# A helical minibinder against a HicB-like antitoxin

A tryptophan on one of the target's helices marks this site, which extends over neighbouring loops and strands and includes several glutamates. The target is a HicB-like antitoxin domain-containing protein from Chloroflexota, and the binder is an 85-residue miniprotein that meets it with its second and third helices. All structures and binding effects here are computed predictions, and experiments might show otherwise.

Target sequence: MSKPFHVIRDSIVLEFRREPEGGYTVTVPALPGCLTYGESFEEAMSRIDDAIAGWLAVAKEEDFPILVGEAF

Starting binder: SEAEMLLGMAEDLLAETEEFLGEVDPGARGVRMSLERVIDALREDIEEIRAGEIYLQLARVNIRNYRNLLDEARRDYAAWRRANQ

Backbone model:
């Protein structure tokens, strides 16, 4: 199992994990359950944007409190 | 109870996702890997629901999000099949 590394984008921490078969799984620690997969770093970075937007839309519809960055 | 309802929903979604993964062509690597990540996430959340270790409102958000990811994988696979015919 490879060690994860982190990328900060628009004040959101993204956690990347390189898969043994290739590609990357991306999760978002601030958004539990938000995830995607891409076969390249660039694809994974692109796909996580859509995953974040989708997660936030569902959270809003479910009235789940969203704490991103220093919102508190 | 809400926990039992959500657990049932998560277990049904897991079974549906596993069934779809079994139908996906091995060459559709991205689709297969995406489905495997959803399966792993569902299994983890199911364990947390059973243990009472997840806020049920969050579990509800996650189950809906995983459903959306499965739906996306179905569309990605349909596109993959068209491109590989």
């Amino acid at each position: 199992m490879s060690k994860p590394f982190h990328v900060i984008r628009d004040s959101i921490v993204l956690e990347f994990r390189r898969e043994p078969e290739g590609g990357y799984t991306v999760t978002v620690p601030a958004l539990p359950g938000c995830l995607t997969y891409g076969e390249s770093f660039e694809e994974a970075m692109s796909r996580i944007d859509d995953a974040i937007a989708g997660w936030l839309a569902v959270a809003k519809e479910e009235d789940f409190p969203i704490l991103v960055g220093e919102a508190f | 109870s809400e926990a039992e309802m959500l657990l049932g929903m998560a277990e049904d979604l897991l079974a549906e996702t596993e069934e779809f993964l079994g139908e996906v062509d091995p060459g559709a690597r991205g689709v297969r890997m995406s489905l495997e990540r959803v399966i792993d996430a569902l299994r983890e959340d199911i364990e947390e629901i059973r243990a009472g270790e997840i806020y049920l409102q969050l579990a509800r958000v996650n189950i809906r999000n995983y459903r959306n990811l499965l739906d996306e994988a179905r569309r990605d696979y349909a596109a993959w099949r068209r491109a590989n015919q």

Each step mutates the reference, meaning the best binder so far, and is compared with it.

## Helix 2 and the glutamates around Tyr37

Step 1 changes methionine 33 to lysine, and the predicted affinity comes out behind that of the starting reference. On binder helix 2, methionine lies against target Glu19 and Tyr37. Lysine keeps the tyrosine contact and forms a salt bridge with target Glu21, but leaves Glu19. An ion pair apparently does not replace the fit of the uncharged side chain.

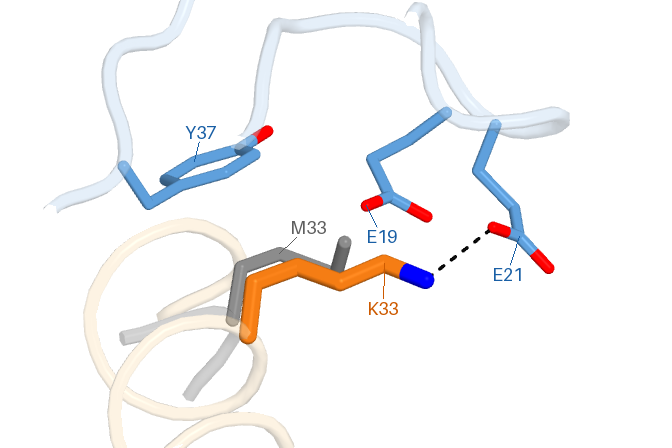
Methionine 33 to lysine near target Glu19, Glu21 and Tyr37, with the old side chain gray, the new one orange and target residues blue. Throughout, dashed lines are the polar contacts of just the one model drawn; the text counts only contacts that most of the models share.

Step 2 combines arginine 29 to glutamate with methionine 33 to phenylalanine. One would expect this variant to bind far more weakly than the reference. Arg29 pairs with target Glu39 and hydrogen-bonds to the backbone of target Glu21, whereas glutamate finds no lasting partner. Phenylalanine rests on target Glu21 and Tyr37, and binder Gly30 and Asn65 lose their hydrogen bonds to the target. Reversing a charge beside acidic residues is a plausible cost, though the mutations are not separated.

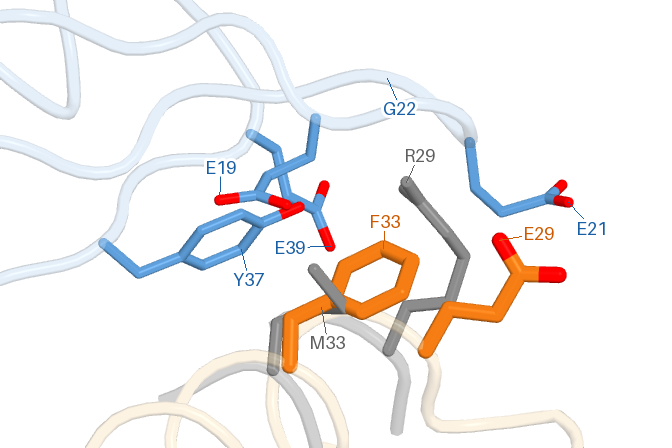
Arginine 29 to glutamate and methionine 33 to phenylalanine, with target Glu19, Glu21, Tyr37 and Glu39.

## Helix 3 and the surface around Trp55

Step 3 changes serine 34 to methionine and arginine 64 to tyrosine. With this pair, the modelled interaction is severely undermined. On helix 2, methionine reaches target Thr36, where serine only grazes Tyr37 and Arg47. On helix 3, tyrosine still leans on target Val58 and Glu62 but cannot reproduce arginine's salt bridges to Glu61 and Glu62. The missing charge may matter, but either mutation could contribute.

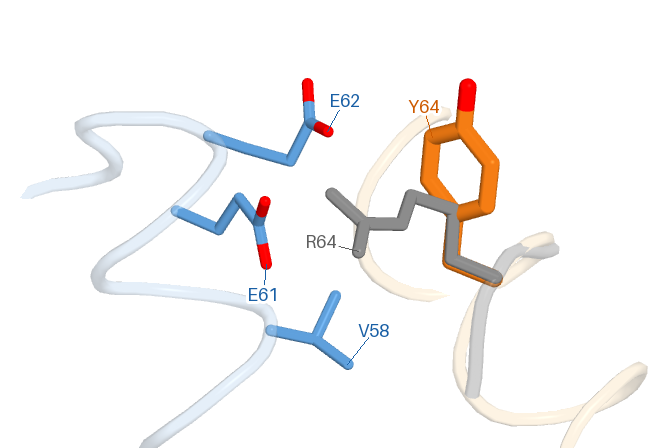
Arginine 64 to tyrosine, with target Val58, Glu61 and Glu62.

Step 4 changes asparagine 65 to isoleucine, and the computed affinity comes out about even with the reference. This helix 3 asparagine touches target Trp55 and hydrogen-bonds to the backbone of target Gly33. Isoleucine gives up the bond and covers both Trp55 and Val58 of the target, while binder Val61 and Tyr66 lose some contact. Gains and losses seem to cancel, and asparagine stays.

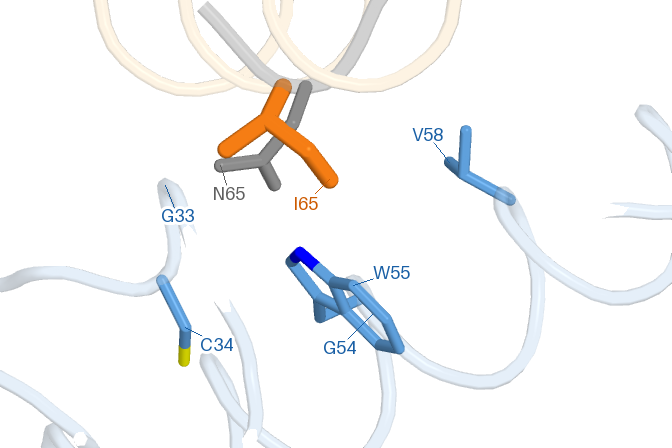
Asparagine 65 to isoleucine, with target Gly33, Trp55 and Val58.

Step 5 changes leucine 58 to phenylalanine, and much weaker binding is expected. The leucine, on helix 3, sits against target loop residues Pro32 and Phe64. The variant cannot be placed reliably on the target, so its contacts offer no explanation.

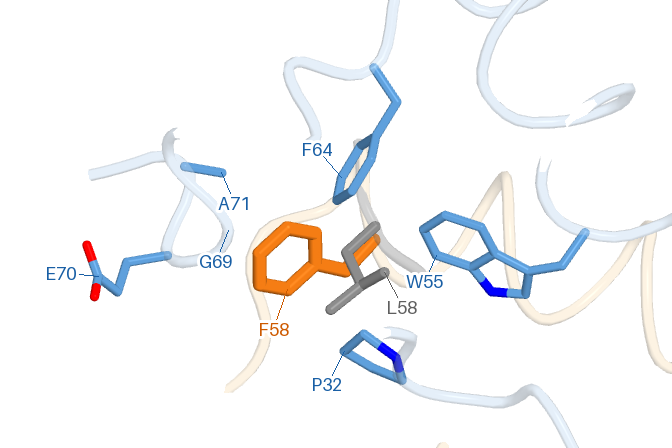
Leucine 58 to phenylalanine, with target Pro32, Trp55 and Phe64.

Step 6 joins alanine 41 to leucine with glutamine 57 to phenylalanine. Together they greatly undermine the predicted interaction. Ala41 on helix 2 only brushes target Leu35. Gln57 on helix 3 lies against target Phe64 and hydrogen-bonds to the backbone of Glu62 and Asp63, which a phenyl ring cannot do. The variant's binding geometry is uncertain, however, and neither mutation can be singled out.

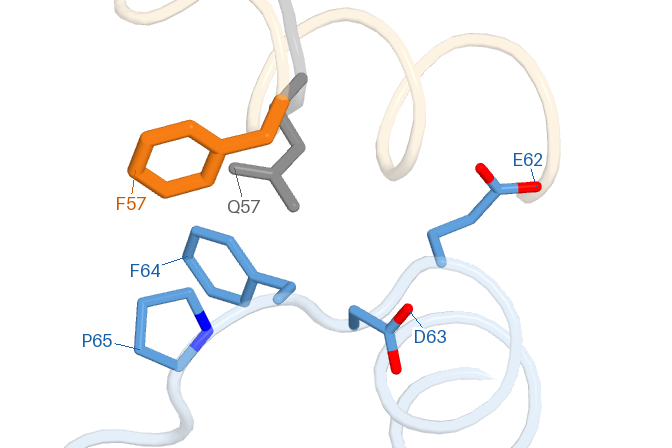
Glutamine 57 to phenylalanine, with target Glu62, Asp63 and Phe64.

Step 7 changes arginine 60 to aspartate, and the predicted affinity falls far behind the reference. From helix 3, arginine lies along target Glu62 and forms a salt bridge with it. Aspartate puts a negative charge beside that same carboxylate, so repulsion is the likely cause. Binder Asn65 also loses its hydrogen bond to target Gly33.

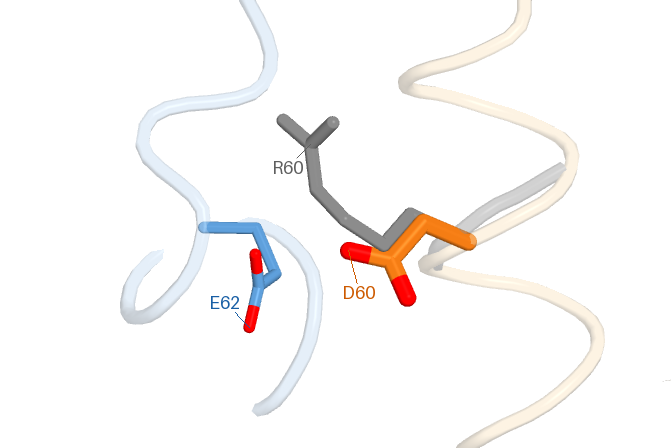
Arginine 60 to aspartate, with target Glu62.

Step 8 changes arginine 60 to lysine and asparagine 62 to aspartate. One would expect a far looser complex. Lysine keeps the positive charge but hardly reaches target Glu62, and binder Arg29 loses its salt bridge to target Glu39. The new aspartate, like the asparagine, only skims target Pro32 and Gly33. A carboxylate may be poorly accommodated by that loop, but this step alone cannot divide the cost.

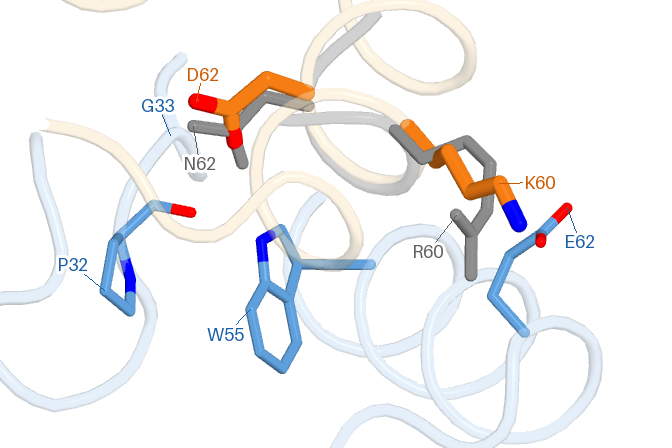
Arginine 60 to lysine and asparagine 62 to aspartate, with target Pro32, Gly33, Trp55 and Glu62.

## The flanks at Tyr37 and Phe64

Step 9 changes serine 34 to threonine, which undermines the modelled interaction. Both residues make only glancing contact with target Tyr37, but the backbone of binder Gly30 loses its hydrogen bond to target Glu39. Threonine branches close to the backbone and may disturb how this turn of helix 2 sits.

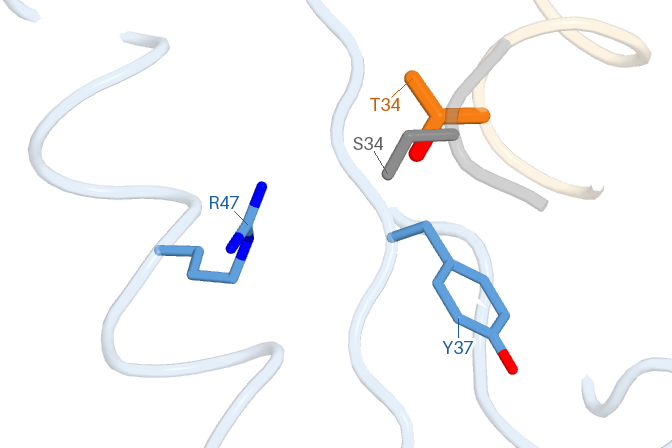
Serine 34 to threonine, with target Tyr37 and Arg47.

Step 10 changes tyrosine 55 to aspartate, and the predicted affinity comes out ahead of the reference. The tyrosine, in a binder loop, has no persistent contact with the target. Aspartate just grazes target Phe64, while binder Tyr66 eases away from target Gly33. These contacts do not explain the gain. The variant becomes the reference, and Asp55 is carried forward.

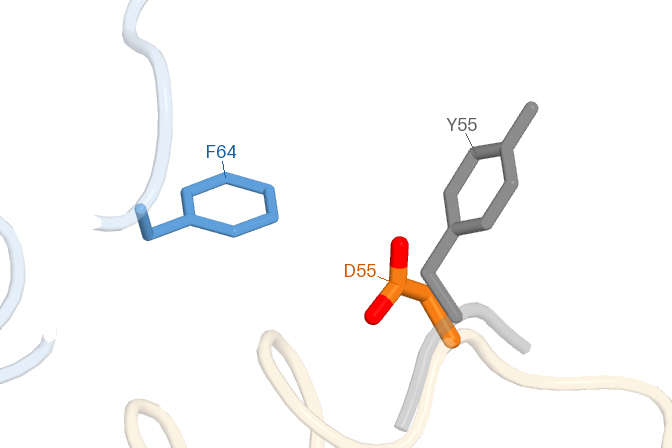
Tyrosine 55 to aspartate, with target Phe64.

Step 11 changes glycine 30 to glutamine and methionine 33 to alanine. Binding is expected to be far weaker than in the new reference. Glutamine meets target Tyr37, but the backbone hydrogen bond to target Glu39 disappears. Alanine retains Tyr37 and falls short of target Glu19 and Glu21, both of which methionine touches in this reference. Binder Glu36 also comes close to the like charge of Glu21, suggesting that the pair leaves helix 2 less well seated.

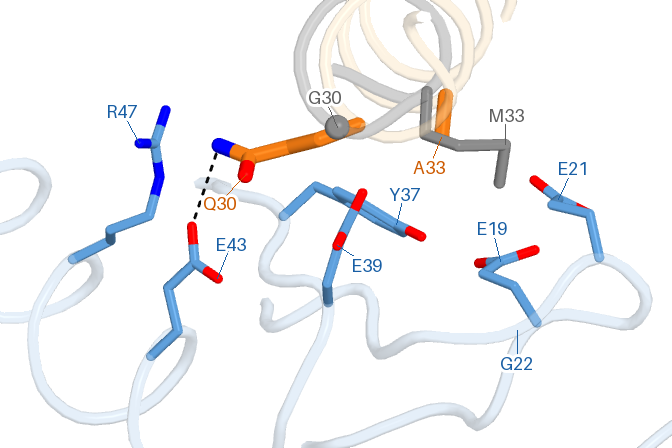
Glycine 30 to glutamine and methionine 33 to alanine, with target Glu19, Glu21, Tyr37 and Glu39.

Step 12 changes arginine 60 to lysine alone, and the computed interaction is essentially undisturbed. Lysine lies against target Glu62 without a salt bridge, and binder Arg29 again loses its pairing with target Glu39. A nearby positive charge seems sufficient at position 60. This points to aspartate 62 as the main liability in step 8, although the reference has since changed. Arginine is retained.

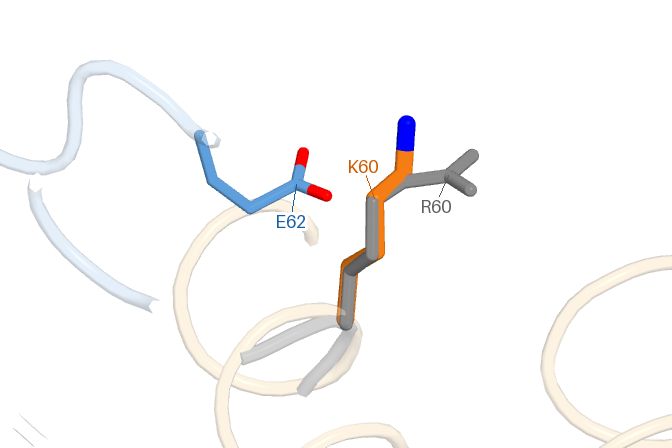
Arginine 60 to lysine, with target Glu62.

Step 13 changes glycine 30 to tyrosine and tyrosine 66 to threonine. The predicted affinity comes out far behind. The new tyrosine touches target Tyr37 and hydrogen-bonds to target Arg47, but glycine's backbone bond to Glu39 is lost. On helix 3, threonine gives up the light contact with target Gly33 and Leu35. Both replacements of Gly30 fare poorly, hinting that a large side chain is unwelcome, though each comes with a second mutation.

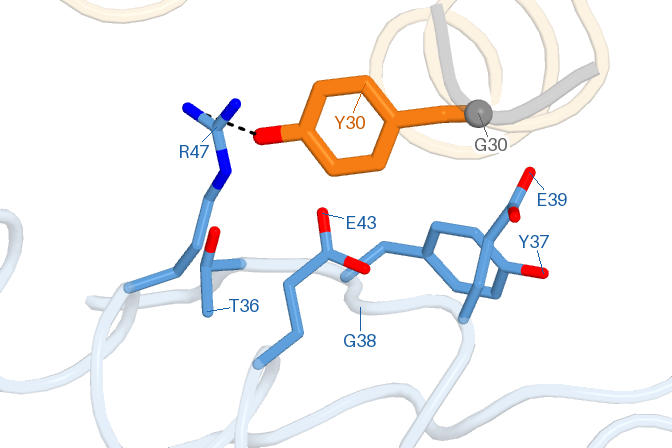
Glycine 30 to tyrosine, with target Tyr37, Glu39 and Arg47.

Step 14 repeats leucine 58 to phenylalanine, now alongside binder Asp55. One would again expect much weaker binding. This time the ring is placed, keeping leucine's contacts with target Pro32 and Phe64 and adding Trp55. On helix 2, however, Arg29 loses its salt bridge and Arg37 parts from target Glu19. The bulkier residue may shift the whole binder, so extra local contact need not mean a better fit.

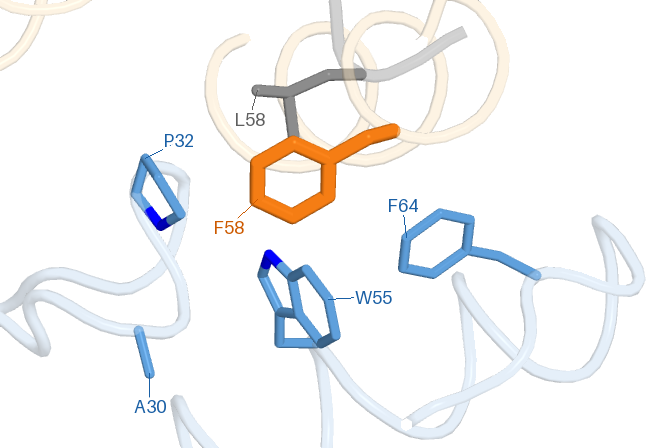
Leucine 58 to phenylalanine, with target Ala30, Pro32, Trp55 and Phe64.

## The Gly33 loop and its adjoining strand

Step 15 changes asparagine 65 to tyrosine, which reinforces the predicted interaction. In the current reference, asparagine touches target Trp55 and Val58. Tyrosine spans target Gly33, Cys34, Gly54 and Trp55 and hydrogen-bonds to the backbone of Leu35. Glycines leave the backbone exposed, which probably gives a flat ring room to settle. Binder Asn62 and Tyr66 gain hydrogen bonds to the target, although binder Glu72 loses a salt bridge to target Arg47. This variant becomes the reference.

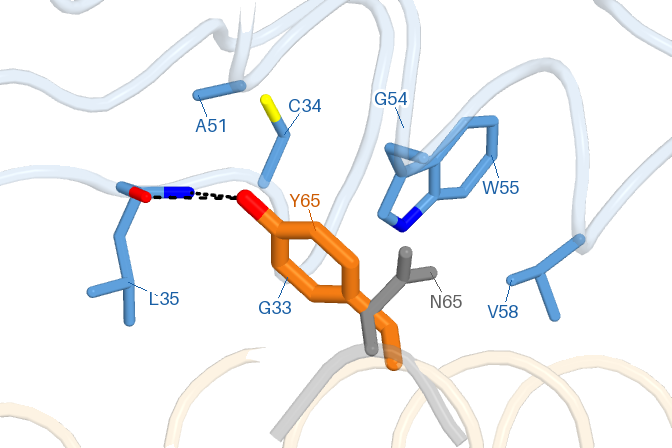
Asparagine 65 to tyrosine, with target Gly33, Cys34, Leu35, Gly54 and Trp55.

Step 16 changes asparagine 62 to histidine and tyrosine 65 to phenylalanine, and the computed affinity comes out ahead. Histidine keeps the hydrogen bond to the backbone of target Pro32, loses the one to Trp55, and settles against Pro32 and Gly33. Phenylalanine lacks the bond to target Leu35 but fits among Cys34, Ala51, Gly54 and Trp55. Binder Glu72 regains its salt bridge. Closer packing may outweigh the lost bonds, though neither mutation can be credited alone. Both are carried forward.

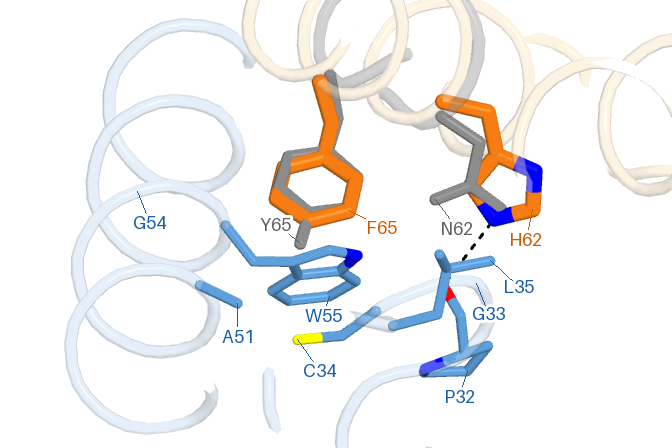
Asparagine 62 to histidine and tyrosine 65 to phenylalanine, with target Pro32, Gly33, Cys34, Ala51, Gly54 and Trp55.

Step 17 changes serine 34 to tyrosine, and one would expect binding about as tight as in the reference. The ring rests on target Thr36 and Tyr37, where serine makes little contact. Bulk is evidently tolerated here without clear benefit, and serine stays.

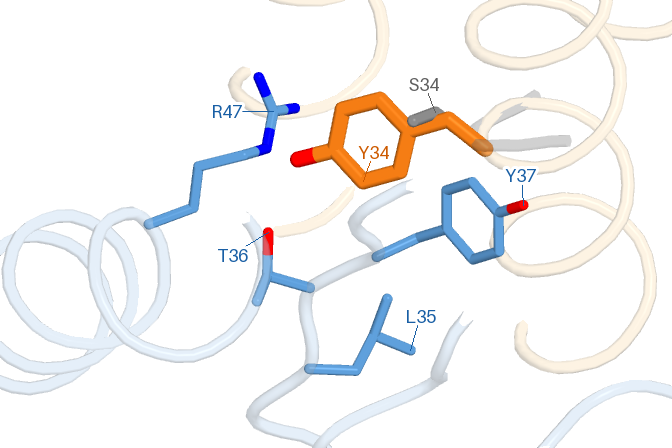
Serine 34 to tyrosine, with target Thr36, Tyr37 and Arg47.

## The interface as a whole

The best design is the variant from step 16, which is predicted to bind far better than the start. It differs by tyrosine 55 to aspartate, asparagine 62 to histidine and asparagine 65 to phenylalanine.

Final binder: SEAEMLLGMAEDLLAETEEFLGEVDPGARGVRMSLERVIDALREDIEEIRAGEIDLQLARVHIRFYRNLLDEARRDYAAWRRANQ

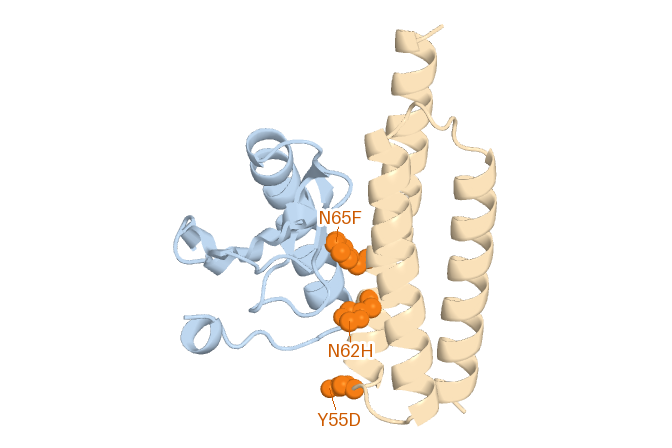
The final complex, with the target pale blue, the binder pale orange and side chains that differ from the start as orange spheres.

The predictions favor a binder whose helix 3 covers target Trp55 and the nearby loops. An aromatic ring suits position 65, best as phenylalanine paired with histidine at 62. Binder Leu58, Val61 and Leu69 supply aliphatic contact, while Gln57 and Tyr66 hydrogen-bond to the target backbone. Around this core, positive side chains at 60 and 64 face the target's helical glutamates, and binder Glu72 and Asp76 meet target Arg47. On helix 2, the favored set is Arg29, Gly30, Met33 and Arg37, although only methionine is tested alone. Aspartate is preferred to tyrosine at loop position 55, for reasons the contacts leave open.

The predictions argue against a negative charge at binder position 60, and less certainly at 62 and 29. They also disfavor phenylalanine at 58, lysine at 33, threonine at 34 and, tentatively, large side chains at 30.